# Mutating a minibinder against Clostridium pyruvate kinase

The target is pyruvate kinase from Clostridium, possibly a single domain of it.

Target sequence: MRIIIDRFEDDMAICEKEDRSTIEIEKNKIPIGAKEGTILIVHNDKIVIDKKSTDNKKYKIESLLKDLFS

Starting binder sequence: SKFSPAEIARRRKRIKEIRKELVKDLVKILIKKGTAEEKFRNIKKSKRVQKLLKEFREAQKGLPDEMSAEFIDERIKAVLEKLEKQ

All structures and binding effects described here are computed predictions, not measurements.

## Round 1: V to K at position 23

Mutating the binder from V to K at position 23 leaves predicted binding unchanged. In the binder's first helix, valine touches the target's E62 and L65. Lysine keeps only E62 and forms no salt bridge with it, despite their opposite charges. The starting design remains the incumbent, the best so far.

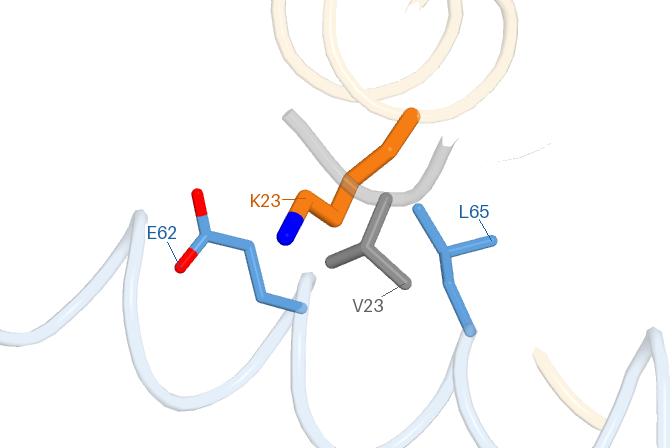
V to K at position 23, with the old side chain gray, the new one orange, and target residues E62 and L65 blue. Each close-up shows one of several predicted models, with close polar atoms joined by dashes; the description keeps to bonds found in a majority of the models.

## Round 2: L to M at position 26, F to M at position 56

Together, L to M at position 26 and F to M at position 56 are computed to be neutral. M26 still meets the target's L65 and F69, and M56, in the third helix, still reaches F69. Flexible, nonpolar methionine seems an adequate substitute on this greasy patch, but neither mutation is kept.

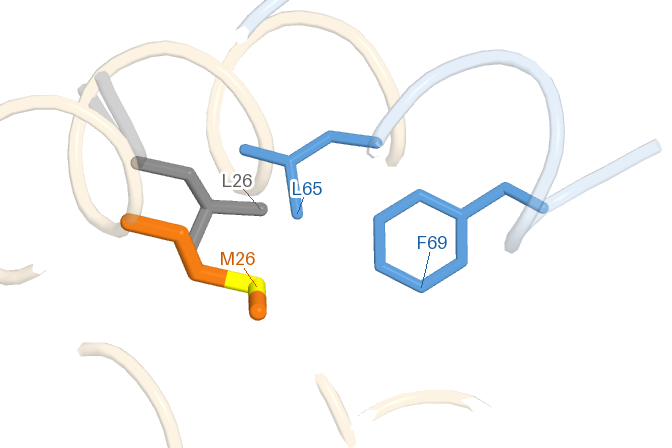
L to M at position 26, beside target residues L65 and F69.

## Round 3: L to Y at position 83

With L to Y at position 83, the design comes out level in the prediction. Both side chains extend from the fourth helix to the target's I61 and L64. There appears to be room for a ring, but it finds no new partner, and leucine stays.

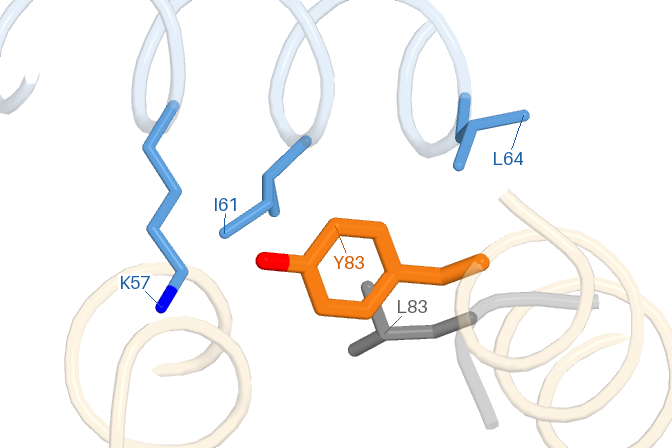
L to Y at position 83, with the target's K57, I61 and L64.

## Round 4: I to Q at position 31, V to F at position 79

Combining I to Q at position 31 with V to F at position 79 is predicted to weaken binding. At the end of the first helix, isoleucine nestles among the target's G37, K57, K58 and I61, with a backbone hydrogen bond to K57. Polar glutamine retains only K58.

In the fourth helix, F79 keeps valine's target partners, L64, L65 and L68, although binder L83 loses L64. The losses at 31 look the likelier cause, but the bulky ring may contribute. Both mutations are dropped.

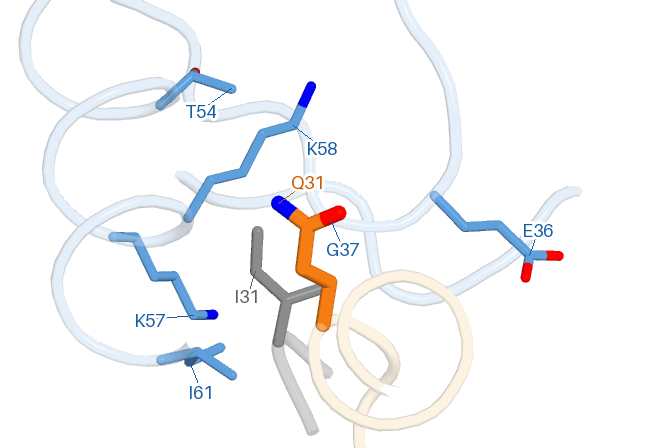
I to Q at position 31, among target residues including G37, K57, K58 and I61.

## Round 5: R to N at position 19, K to Y at position 32

Predicted binding is reduced by R to N at position 19 plus K to Y at position 32. In the first helix, asparagine preserves contact with the target's F69 and adds a hydrogen bond to its backbone. In the following loop, tyrosine trades a salt bridge to target E36 for contact with D6, and binder K33 loses its bridge to target E16. Poorer charge pairing may explain the result. The incumbent stands.

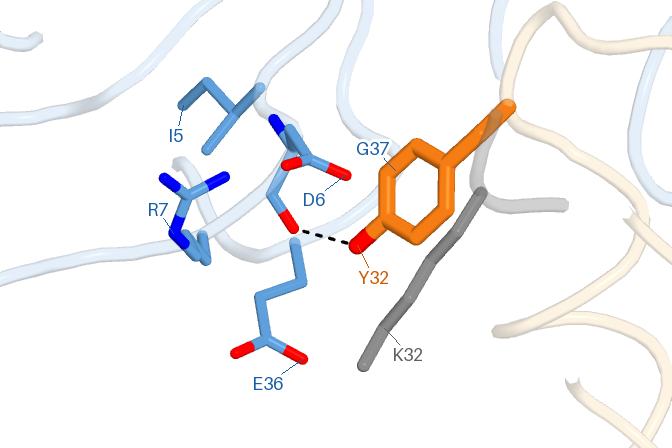
K to Y at position 32, near the target's D6, R7 and E36.

## Round 6: V to L at position 27, K to R at position 32

V to L at position 27 and K to R at position 32 make no clear difference to predicted binding. On the first helix, the longer leucine reaches the target's I61 and E62 instead of K58. Arginine only grazes target D6, R7 and E36. The salt bridges lost in round 5 disappear here too, so their loss alone seems not to decide the outcome. Neither mutation is adopted.

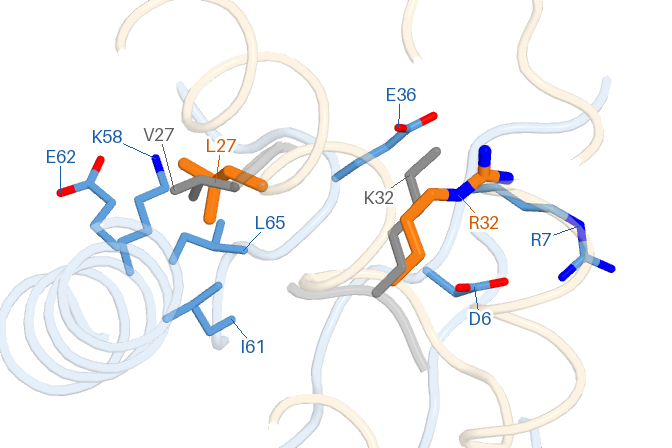
V to L at position 27 and K to R at position 32, with target residues including D6, E36, K58, I61 and E62.

## Round 7: K to R at position 32, K to E at position 82

Pairing K to R at position 32 with K to E at position 82 is computed to be neutral. This time arginine forms a salt bridge with the target's D6 in place of E36, while binder K33 again loses its bridge. In the fourth helix, E82 leans on target L64 as lysine did, suggesting that charge matters little there. The incumbent is unchanged.

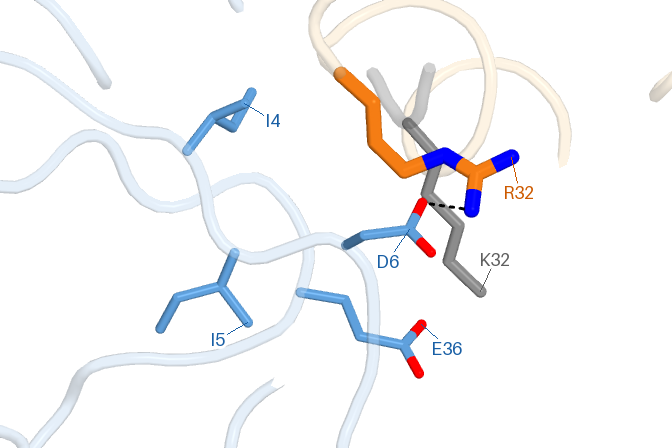
K to R at position 32, alongside target residues I4, I5, D6 and E36.

## Round 8: R to L at position 19, L to K at position 30

The variant with R to L at position 19 and L to K at position 30 comes out far behind in the prediction and is discarded. In the incumbent, R19 touches the target's F69, and L30 lies against its I61 and L65. The variant cannot be placed reliably on the target, so its contacts are unknown. Forcing a charge into the nonpolar contact at 30 is a plausible cause, though that mutation is not tested alone.

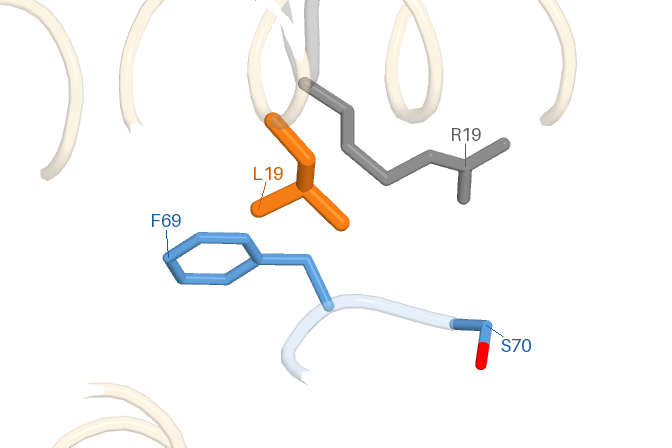
R to L at position 19, with the variant overlaid on the earlier design's pose near target F69 and S70.

## Round 9: L to I at position 22, I to M at position 31

L to I at position 22 together with I to M at position 31 is predicted to strengthen binding. Both first-helix residues keep their target partners: F69 for I22, and G37, K57, K58 and I61 for M31, backbone hydrogen bond included. Elsewhere some contacts lapse, including binder K33's salt bridge. The contacts do not explain the gain, though a better fit of nonpolar shapes is possible. Both mutations enter the new incumbent.

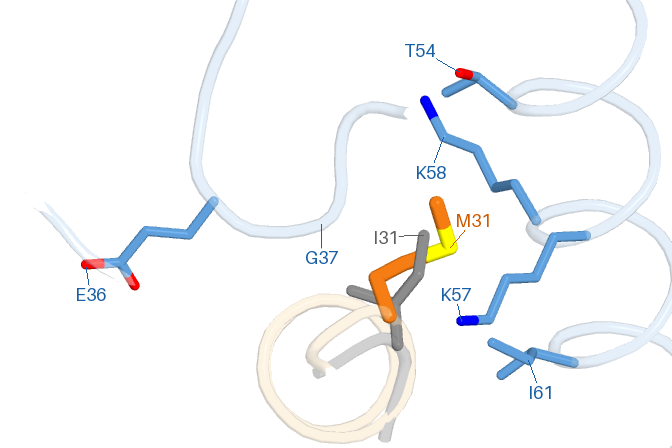
I to M at position 31, among the target's G37, T54, K57, K58 and I61.

## Round 10: V to K at position 23, M to L at position 67

Predicted binding is improved by V to K at position 23 with M to L at position 67, and both are carried forward. Where valine touches only the target's L65, lysine also reaches F69 and hydrogen bonds to the backbone of K66. In a binder loop, leucine at 67 settles against target F69, whereas methionine merely brushes L68. Binder I72 also joins in around F69, and binder E38 gains a salt bridge to target R20.

Since the same lysine is neutral in round 1, the benefit may come from L67 or from the lysine's altered surroundings.

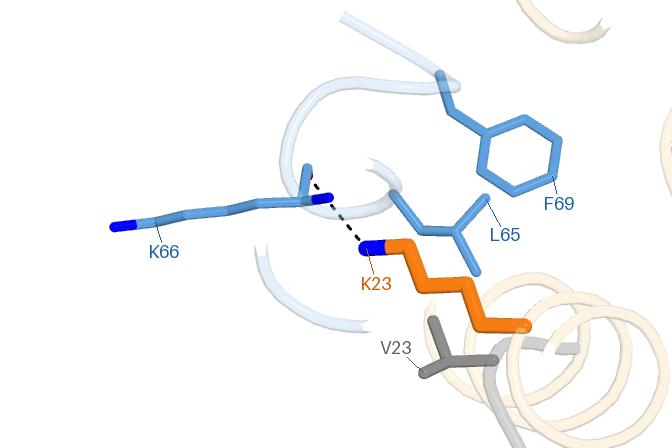
V to K at position 23, with target residues L65, K66 and F69.

## Round 11: K to P at position 33

On its own, K to P at position 33 comes out far ahead in the prediction. The incumbent's lysine touches only the target's E16, with no salt bridge left to lose. Proline fits against I4, D6 and E16 on the target's strands, and binder L83 picks up target K60. The compact ring probably suits this surface, and it may also stiffen the loop in a useful shape. This design becomes the incumbent.

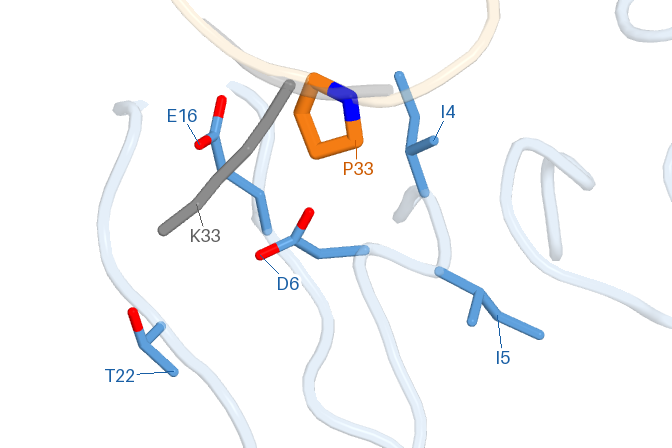
K to P at position 33, facing target residues including I4, D6 and E16.

## Round 12: I to V at position 22, K to W at position 23

I to V at position 22 plus K to W at position 23 is computed to be unfavorable. Valine still touches the target's F69. Tryptophan lies across target E62, L65 and K66, but gives up lysine's backbone hydrogen bond and its contact with F69. Binder I72 also leaves F69, while binder L53 reaches it. The lost hydrogen bond or this reshuffling may be responsible, and neither mutation is kept.

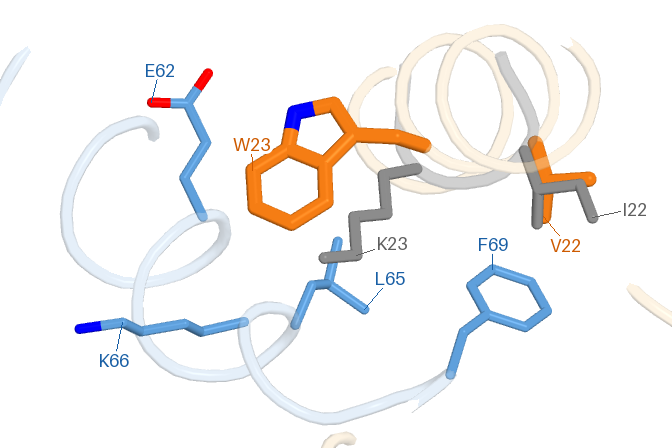
K to W at position 23 and I to V at position 22, with the target's E62, L65, K66 and F69.

## Round 13: R to E at position 19, P to V at position 33

Predicted binding is sharply reduced by R to E at position 19 with P to V at position 33. Glutamate maintains contact with the target's F69. Valine holds target I4 and D6 but loses E16, while binder M31 and K32 slip away from target G37 and D6, respectively. That suggests a loop unsettled without proline, although the charge reversal at 19 could also cost something. The incumbent holds.

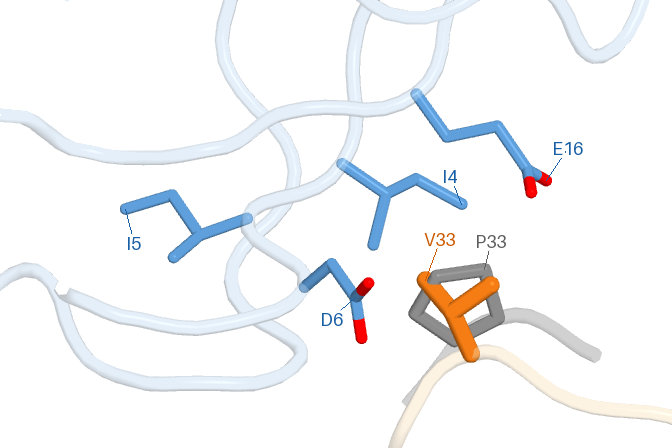
P to V at position 33, beside target residues I4, I5, D6 and E16.

## Round 14: F to V at position 56, Q to V at position 86

After F to V at position 56 and Q to V at position 86, predicted binding is essentially unchanged. Phenylalanine touches the target's F69, and the terminal glutamine hydrogen bonds to its K60, whereas neither valine makes a lasting target contact. Those interactions appear dispensable here, but with no gain the valines are set aside.

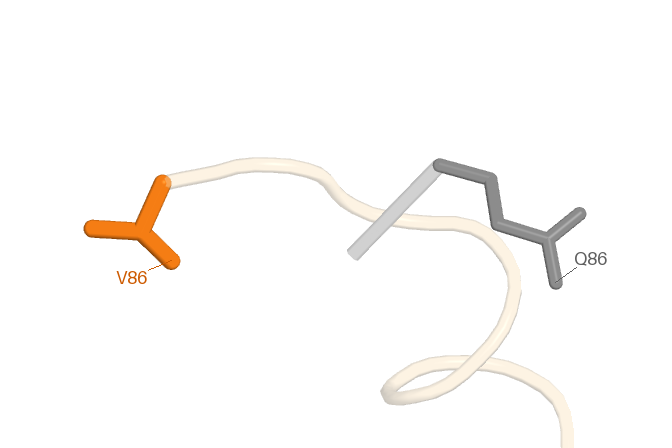
Q to V at position 86, with the old binder overlaid on the new pose and no target residue near enough to draw.

## Round 15: K to A at position 16, P to S at position 33

The combination of K to A at position 16 and P to S at position 33 comes out behind in the prediction. Position 16, in the first helix, has no stable target contact either way. Serine hydrogen bonds to the target's E16 but loses I4 and D6. Proline's removal is the likelier cause, apparently not offset by this bond or by new ones from binder K23 and K32 to the target's backbone. The pair is dropped.

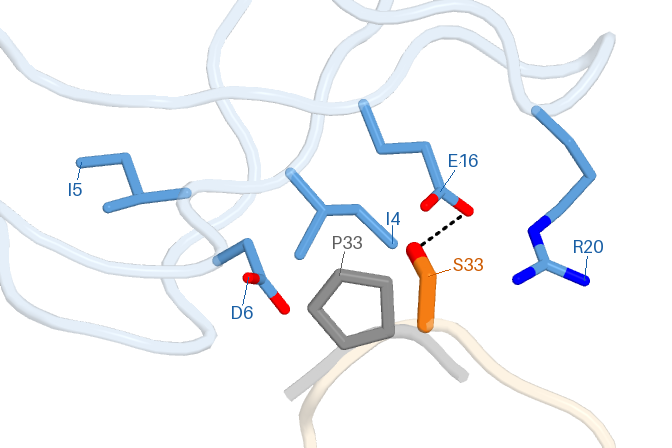
P to S at position 33, near the target's I4, D6, E16 and R20.

## Round 16: R to V at position 19

Changing R to V at position 19 is predicted to leave binding about the same, so arginine stays. Valine also touches the target's F69, suggesting that this contact needs neither length nor positive charge. This points toward the partner mutations in rounds 5, 8 and 13, without clearing the particular residues tried at 19 there.

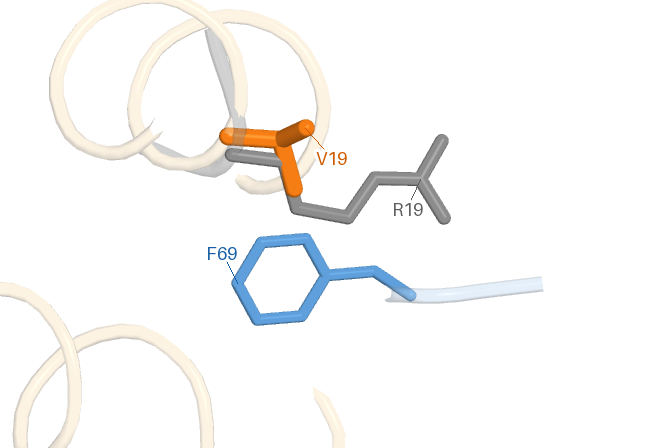
R to V at position 19, next to target residue F69.

## The final design

The best design is the incumbent from round 11, which comes out far ahead of the start in the prediction and has a confidently modelled interface. It carries L to I at position 22, V to K at position 23, I to M at position 31, K to P at position 33 and M to L at position 67.

Final binder sequence: SKFSPAEIARRRKRIKEIRKEIKKDLVKILMKPGTAEEKFRNIKKSKRVQKLLKEFREAQKGLPDELSAEFIDERIKAVLEKLEKQ

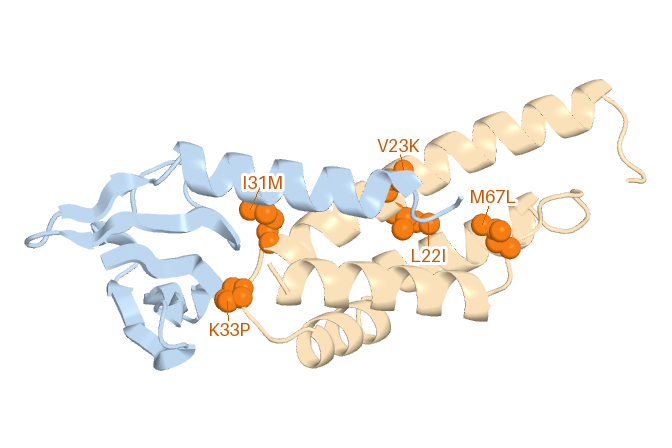
The whole final complex, with the target pale blue, the binder pale orange and side chains that differ from the start as orange spheres.

## What this target wants from a binder

The predictions favor nonpolar cover for the target's I61, L64, L65 and F69. Binder positions 26, 27, 30, 79 and 83 supply it along the target's helix, while I22, L67, I72 and the long side chain of K23 help surround F69. Methionine suits position 31, although its computed benefit is shared with I22, just as K23's is with L67. The clearest single preference is proline at 33, against the target's I4, D6 and E16.

Binder positions 19, 56, 82, 83 and 86 each tolerate a quite different side chain, and 32 accepts lysine or arginine. The predictions argue against lysine at 30, glutamine at 31, tyrosine at 32, tryptophan at 23, and valine or serine at 33, though each of these warnings comes from a paired mutation.